Substitutions in a minibinder for a Lentisphaerota nucleotidyltransferase family protein

Target: MMENGIKPAIFKHLEVYGVPFVVIGGHAVNYYGFVRATEDVDIVFLRTPASEKKLFQALQEIHASWISNEVDPDTGYEKEIPVSMGFLESNHLMMLNTDLGYLDIFDFIPGFPEISTEELFDTAENYRGTKIVSLEWLKKIKSASGRSKDLEDLKNLP

Starting binder: RRRRLRRRMQKFINIAQELVNNDNFDEDDILKFFIDDLKDDDLDPDDVNYILLLLKQVIKLLKRR

Co-folded model of the target and the binder:
């Protein structure tokens, strides 16, 4: 049986820690058969007090960091700060550098912040234990984005 | 460059959080800060619009506390 796509190591890592997430973005597009390069892993996270603890433990293990406003005078780039529980609790969108690559974590549906993320979880497809956003929701998220690359994805999705 | 785009998004998300914590934030102040920082002309307009869209959503969520 042929596999339909390449599964990033980040997905397995989060699944081992029991983190509840749904895959969106470029990896979801690849799942539905429009294969193109994507560097970031994009997920929607189901936030509860219990899931916050699991996510924090998973992120600590892969040395997740965020970019502060302070510039390091030696490099000329903003300083990278390890994720803390306080940062995790305070941020709705976390754009992280990790040992396993770039990870973008939303606790809301991009484009639909007033709709419960449970709508994605209830409609997600399950591929080898990984929840993938439904095609219907993927198209809605891409349409709401309005970027040229997202509109191109819409043209090529089934 | 992808790393530069991520740094700008992260900075603006942090500024939105600081403004909410101050209780005196104004969406126009956030947009003005973003516009001033956009003097670097290597950003794709599509990416700029996407950052603005995400910032507005984050601001909305932070205001509902």
């Amino acid at each position: 049986m042929m596999e339909n796509g390449i599964k990033p190591a980040i997905f397995k890592h989060l699944e081992v820690y029991g983190v509840p997430f749904v895959v969106i973005g470029g990896h979801a597009v690849n799942y539905y058969g429009f294969v193109r390069a994507t560097e970031d892993v994009d997920i929607v996270f189901l936030r509860t007090p219990a899931s916050e603890k699991k996510l924090f433990q998973a992120l600590q293990e892969i040395h997740a960091s965020w970019i502060s406003n302070e510039v390091d005078p030696d490099t000329g780039y903003e300083k990278e700060i390890p994720v803390s529980m306080g940062f995790l609790e305070s941020n709705h969108l976390m754009m992280l550098n990790t040992d396993l690559g770039y990870l973008d974590i939303f606790d809301f549906i991009p484009g639909f912040p007033e709709i419960s993320t449970e709508e994605l979880f209830d409609t997600a497809e399950n591929y080898r234990g990984t929840k993938i956003v439904s095609l219907e929701w993927l198209k809605k998220i891409k349409s709401a984005s309005g970027r040229s690359k997202d509109l191109e994805d819409l043209k090529n999705l089934p | 460059r992808r790393r530069r785009l991520r740094r700008r998004m992260q900075k603006f998300i942090n500024i939105a959080q600081e403004l909410v914590n101050n209780d005196n934030f104004d969406e126009d102040d956030i947009l003005k800060f973003f516009i001033d920082d956009l003097k670097d002309d290597d950003l794709d307009p599509d990416d700029v619009n996407y950052i603005l869209l995400l910032l507005k959503q984050v601001i909305k969520l932070l205001k509902r506390r």

All structures and binding outcomes here are computed predictions, not measurements.

Trial 1. Problem: Is the binder expected to keep, gain or lose binding with p.Arg6Tyr + p.Arg7His + p.Val58Trp? Solution: It is likely to lose a great deal, so the starting design remains the reference, the best so far. In binder helix 1, Tyr6 gives up salt bridges to target Asp40 and Asp104, and His7 the one to Glu78. In helix 3, Trp58 shifts from target Phe108 to Asn91, His92 and Leu93. Losing positive charge beside acidic residues probably contributes.

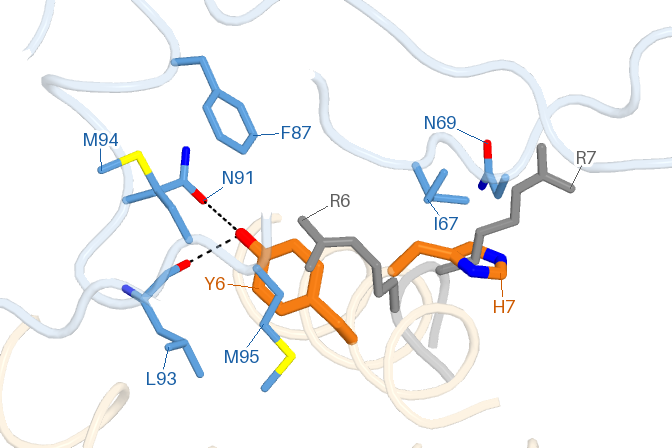
p.Arg6Tyr + p.Arg7His near target Ile67, Asn69 and Met95, with the old binder laid onto the new pose (old side chains gray, new orange, target blue). Here and below, any dashes link polar atoms that lie close in one sampled model; the text follows the consensus of the predictions, so the two can differ.

Trial 2. Problem: What does p.Met9Val + p.Lys11Tyr + p.Val58Trp do to the strength of the complex? Solution: It is predicted to weaken it, and the reference stands. In helix 1, Val9 still touches target Met95 and Tyr11 gains contact with Asn69. Trp58 again leaves target Phe108. Its presence in both weakened variants suggests excess bulk, though it is never tested alone.

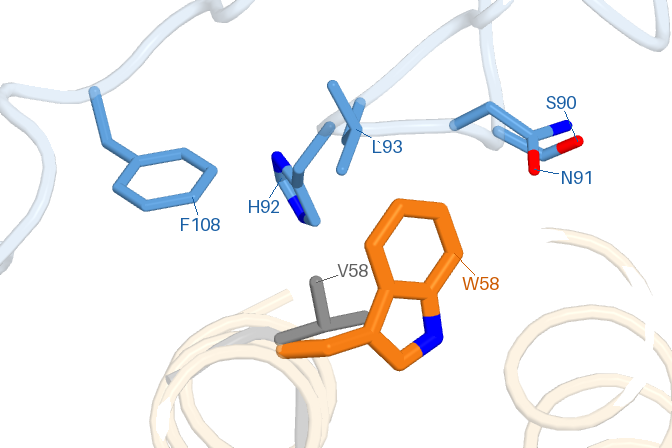
p.Val58Trp beside target Asn91, His92, Leu93 and Phe108.

Trial 3. Problem: If p.Asp46Glu + p.Leu53Tyr were made, would binding suffer? Solution: No, predicted binding improves, and this becomes the reference. In helix 3, Glu46 keeps its hydrogen bonds to target Ser148 and adds packing there. Leu53 touches only target Ser145, whereas tyrosine also reaches Ala144 and Gly111, hydrogen-bonding to the latter's backbone. Both longer side chains may help.

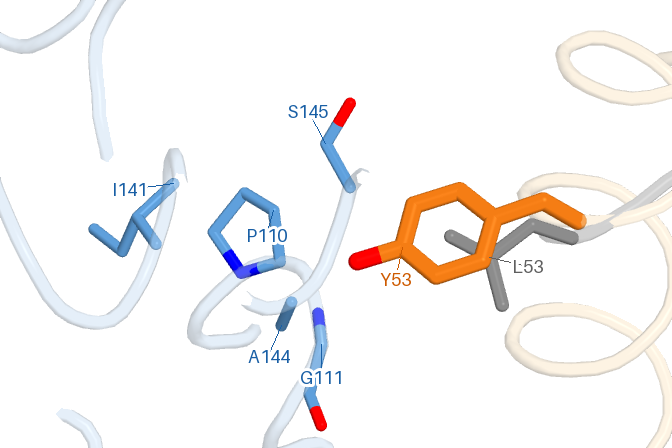
p.Leu53Tyr beside target Gly111, Ala144 and Ser145.

Trial 4. Problem: Would p.Tyr50Val + p.Tyr53Trp + p.Leu61Met hurt the binder's grip? Solution: Yes, modelled binding weakens, so the reference stays. In helix 3, Val50 and Met61 keep their predecessors' partners. Trp53 adds contact with target Pro110 but loses the Gly111 hydrogen bond, hinting that tyrosine's hydroxyl matters more than ring size.

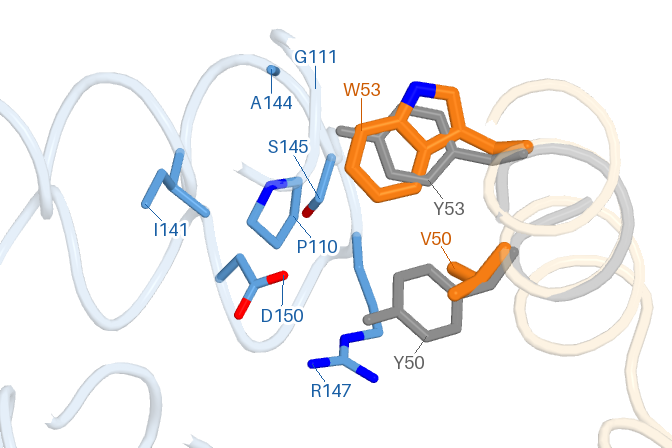
p.Tyr53Trp + p.Tyr50Val near target Pro110, Gly111, Ser145 and Arg147.

Trial 5. Problem: What is the expected affinity change for p.Arg6Lys + p.Gln10Met + p.Lys11Tyr + p.Asn14Lys? Solution: An increase, and all four helix 1 substitutions are carried forward. Lys6 preserves both salt bridges. Met10 trades glutamine's hydrogen bonds for packing against target Trp66, Phe87, Met94 and Met95, a nonpolar patch that plausibly suits it. Tyr11 loses a salt bridge to target Glu78, and Lys14 a hydrogen bond to Ile67, so individual contributions are uncertain.

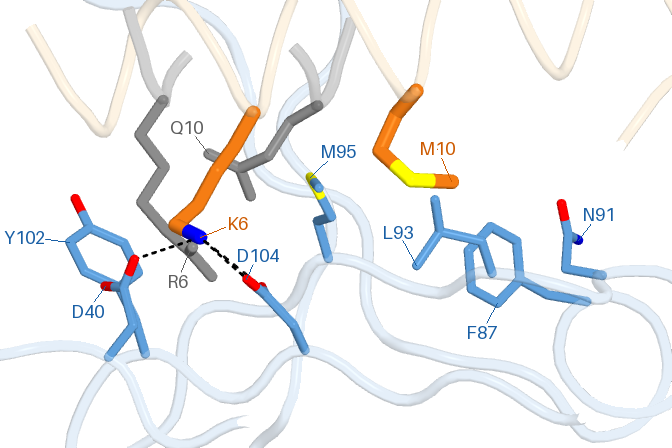
p.Arg6Lys + p.Gln10Met near target Asp40, Phe87, Met95 and Asp104.

Trial 6. Problem: Should p.Tyr53Leu + p.Leu61Ser + p.Arg64Tyr keep, gain or lose binding? Solution: A large loss is likely, and the reference stands. Helix 3 loosens at three points: Leu53 no longer reaches target Gly111 or Ala144, small polar Ser61 loses His92 and Pro113, and Tyr64 drops a hydrogen bond to the Pro113 backbone.

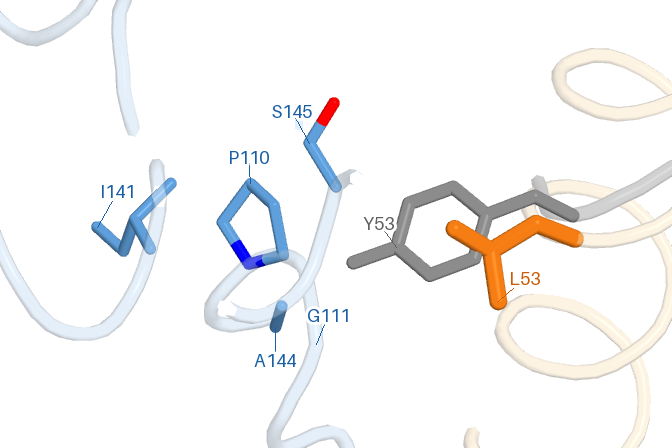
p.Tyr53Leu beside target Gly111, Ala144 and Ser145.

Trial 7. Problem: How does p.Ala16Leu + p.Leu43Phe + p.Lys60Gln affect the strength of the complex? Solution: It is predicted to strengthen it, giving a new reference. Binder positions 16, in helix 1, and 43, in a loop, make no lasting target contact before or after. Gln60, in helix 3, only grazes target Pro113 and Glu114. The contacts do not explain the gain.

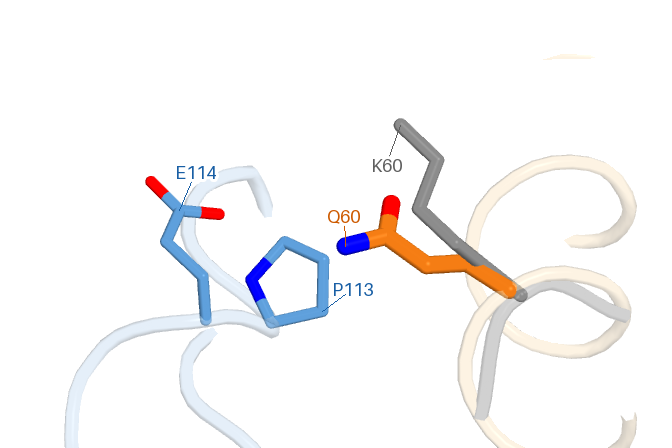
p.Lys60Gln beside target Pro113 and Glu114.

Trial 8. Problem: If p.Arg3Asn + p.Tyr11Phe were made, would binding suffer? Solution: Yes, predicted binding falls, and neither is kept. In helix 1, Phe11 still rests against target Asn69. Neutral Asn3 retains target Ile67 but loses salt bridges to Glu78 and Glu80, the likelier cause.

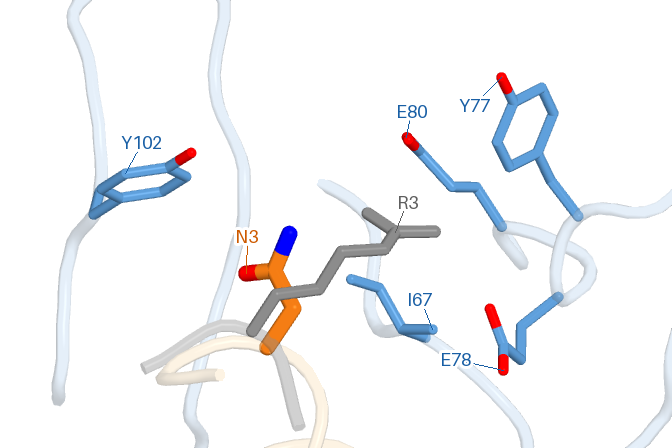
p.Arg3Asn near target Ile67, Glu78 and Glu80.

Trial 9. Problem: Would p.Lys6Ala + p.Met9Ser + p.Tyr50Glu hurt the binder's grip? Solution: Yes, modelled binding weakens sharply, and the reference stays. Ala6 cannot pair with target Asp40 or Asp104, and the shorter Ser9 loses Leu93. Glu50 gains a salt bridge to target Arg147, apparently too little to compensate.

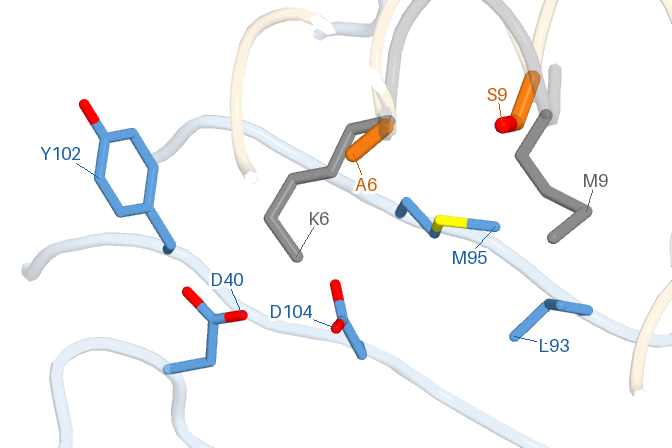
p.Lys6Ala + p.Met9Ser near target Asp40, Leu93, Met95 and Asp104.

Trial 10. Problem: What affinity change is expected for p.Ile13Val + p.Tyr50Arg + p.Gln57Glu + p.Gln60Ser? Solution: A large decrease, so none is kept. In helix 1, the shorter Val13 loses target Leu93. In helix 3, Arg50 sets a positive charge beside target Arg147, Glu57 keeps its Gly111 hydrogen bond while adding packing, and Ser60 remains marginal. Lost hydrophobic contact and charge repulsion are plausible causes.

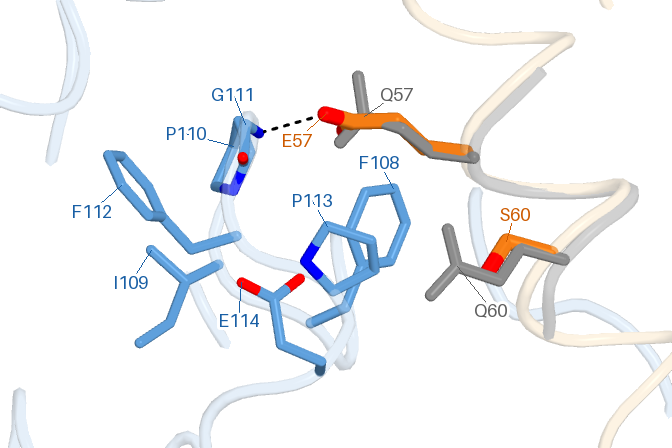
p.Gln57Glu + p.Gln60Ser along target Phe108 to Glu114.

Trial 11. Problem: Is p.Val58Ile + p.Lys63Met expected to keep, gain or lose binding? Solution: It is likely to keep it, leaving the reference unchanged. Isoleucine settles against target Leu93 and Phe108, where Val58 only brushes Leu93, while position 63, also in helix 3, stays out of contact. Binder Met10 meanwhile loses some packing, perhaps offsetting any benefit.

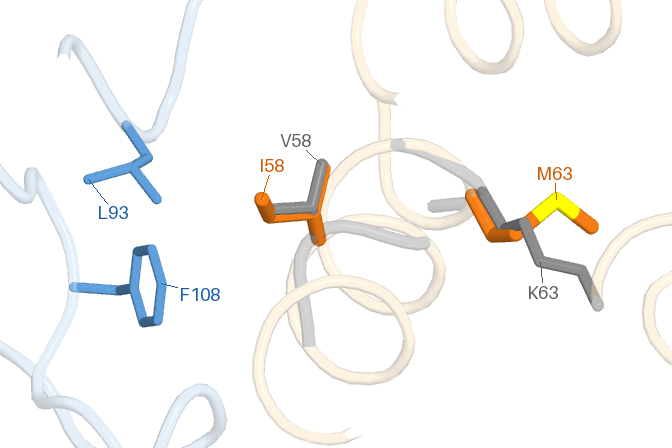
p.Val58Ile + p.Lys63Met with target Leu93 and Phe108.

Trial 12. Problem: What does p.Arg2His + p.Lys6Leu do to the strength of the complex? Solution: It is predicted to weaken it, and the reference stands. In helix 1, His2 exchanges a salt bridge to target Asp40 for a hydrogen bond to Glu39. Leu6 packs against target Ile67, Met95 and Tyr102 but forfeits both salt bridges. Packing seems a poor replacement for charge here.

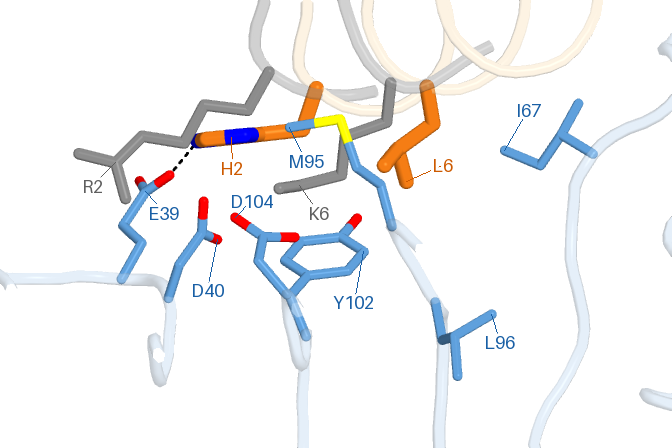
p.Lys6Leu + p.Arg2His near target Glu39, Asp40, Tyr102 and Asp104.

Trial 13. Problem: If p.Arg1Ser + p.Leu5Phe + p.Phe33Asp were made, would binding suffer? Solution: No, predicted binding improves, and this becomes the reference. In helix 1, Phe5 offers a broader surface to target Met95, which leucine also touches. Binder positions 1, at the terminus, and 33, in helix 2, have no lasting target contact. Binder Tyr53 gains a hydrogen bond to the target Ser145 backbone, but the cause of the improvement is unclear.

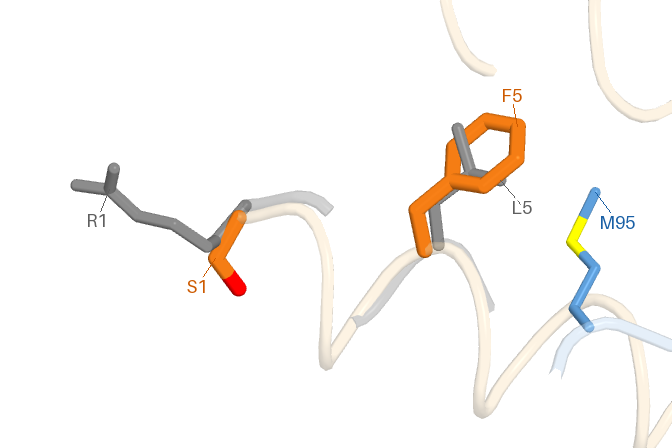
p.Leu5Phe + p.Arg1Ser with target Met95.

Trial 14. Problem: Would p.Lys32Glu + p.Ile59Phe + p.Arg65Glu hurt the binder's grip? Solution: No, binding should hold steady, and the reference stays. Positions 32 and 59, in helices 2 and 3, remain out of contact. Terminal residue 65 hydrogen-bonds to target His92 with either charge.

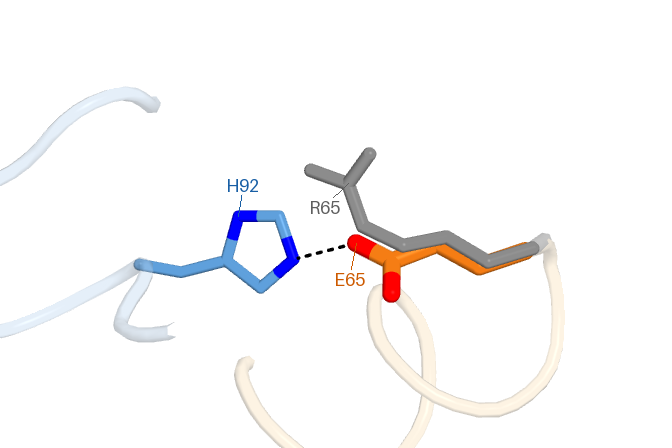
p.Arg65Glu beside target His92.

Trial 15. Problem: What is the expected affinity change for p.Arg2Lys + p.Tyr11His + p.Asn21Lys? Solution: None to speak of, so the reference stands. In helix 1, Lys2 loses target Glu39 and Tyr102 and nears the like-charged Lys149, but keeps the Asp40 salt bridge. His11 adds a hydrogen bond to target Asn69, and position 21 stays clear of the interface.

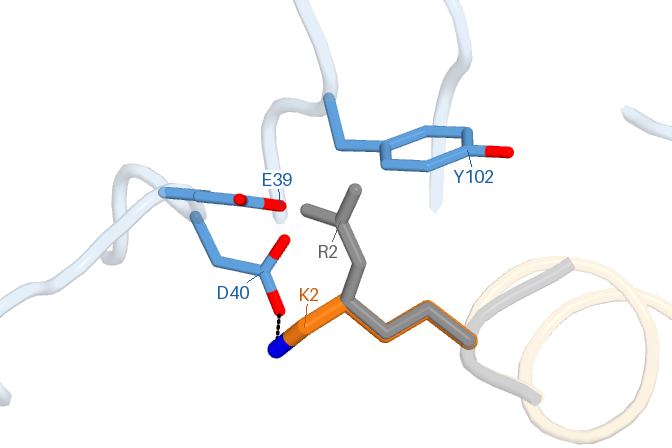
p.Arg2Lys near target Glu39, Asp40 and Tyr102.

Trial 16. Problem: Should p.Arg2Met + p.Met10Ser + p.Val58Thr + p.Arg64Met keep, gain or lose binding? Solution: A large loss is likely, and none is kept. Both new methionines lose touch with the target, removing salt bridges to Glu39 and Asp40 and a hydrogen bond to Pro113. Ser10 hydrogen-bonds to the target Met95 backbone but abandons most of the nonpolar patch. Thr58's contacts with target His92 and Phe108 apparently cannot compensate.

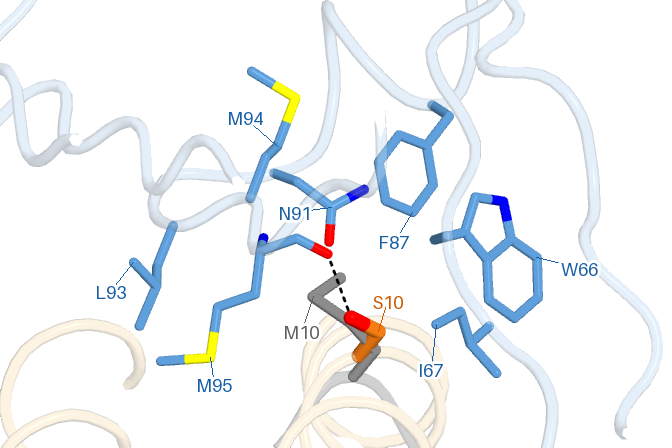
p.Met10Ser near target Trp66, Phe87, Met94 and Met95.

Trial 17. Problem: How does p.Lys14Ala + p.Tyr50Leu + p.Tyr53His + p.Gln57Tyr affect the strength of the complex? Solution: It is predicted to weaken it, so the reference stays. Ala14 loses target Trp66, while Leu50 keeps Arg147. His53, shorter than tyrosine, loses both hydrogen bonds to the target backbone, and Tyr57 loses its own to Gly111. Leaving that loop without these partners probably contributes.

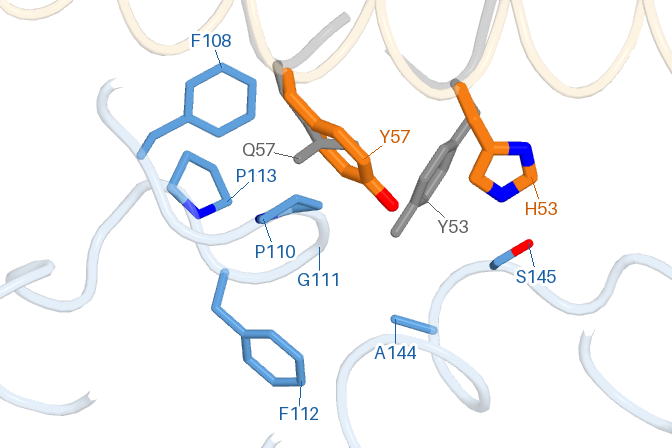
p.Gln57Tyr + p.Tyr53His near target Phe108, Gly111, Pro113 and Ser145.

Trial 18. Problem: If p.Arg7Leu + p.Arg8Asn + p.Leu62Phe were made, would binding suffer? Solution: Yes, predicted binding falls, and the reference stands. Leu7 still packs against the target but loses the Glu78 salt bridge and Asn69 hydrogen bond, the likeliest cause. Neighbouring position 8 has little contact to lose, and Phe62, in helix 3, keeps target His92.

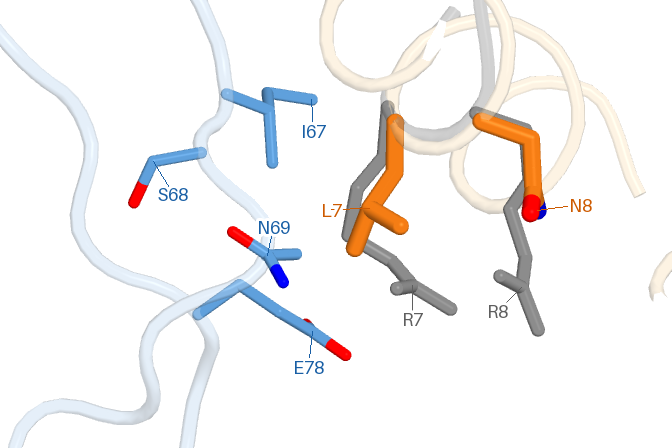
p.Arg7Leu + p.Arg8Asn near target Ile67, Asn69 and Glu78.

The best design comes from trial 13 and includes the substitutions of trials 3, 5 and 7. Its interface is confidently modelled, and it is predicted to bind far better than the starting binder.

Final binder: SRRRFKRRMMYFIKILQELVNNDNFDEDDILKDFIDDLKDDDFDPEDVNYILYLLKQVIQLLKRR

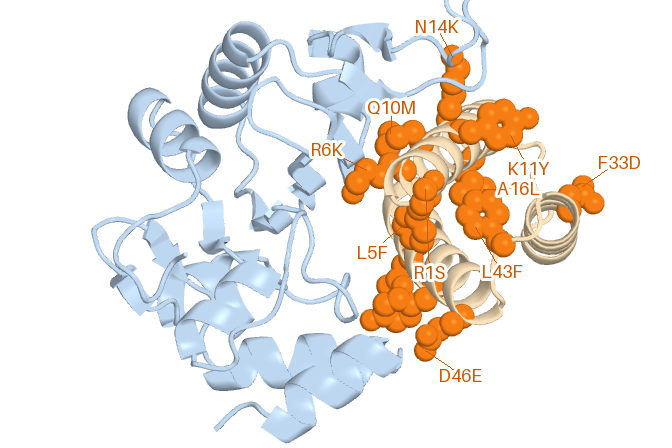
The final complex, with the target pale blue, the binder pale orange and side chains that differ from the start as orange spheres.

For this target, the predictions favor a binder that engages through helices 1 and 3, although grouped substitutions make each positional preference an inference. In helix 1, they favor positive side chains at 2 and 6, facing target Glu39, Asp40 and Asp104, and at 3 and 7, facing Glu78 and Glu80. Sizeable nonpolar residues at binder positions 5, 9, 10 and 13 cover target Trp66, Phe87 and Leu93 to Met95.

In helix 3, they favor Glu46 against target Ser148, Tyr53 and Gln57 hydrogen-bonding to the target Gly111 backbone, and Leu61 against target His92, Phe108 and Pro113. They disfavor removing the positive charges at 2, 3, 6 or 7, shrinking the nonpolar contacts, replacing Tyr53, putting tryptophan at 58, or placing a positive charge at 50 beside target Arg147.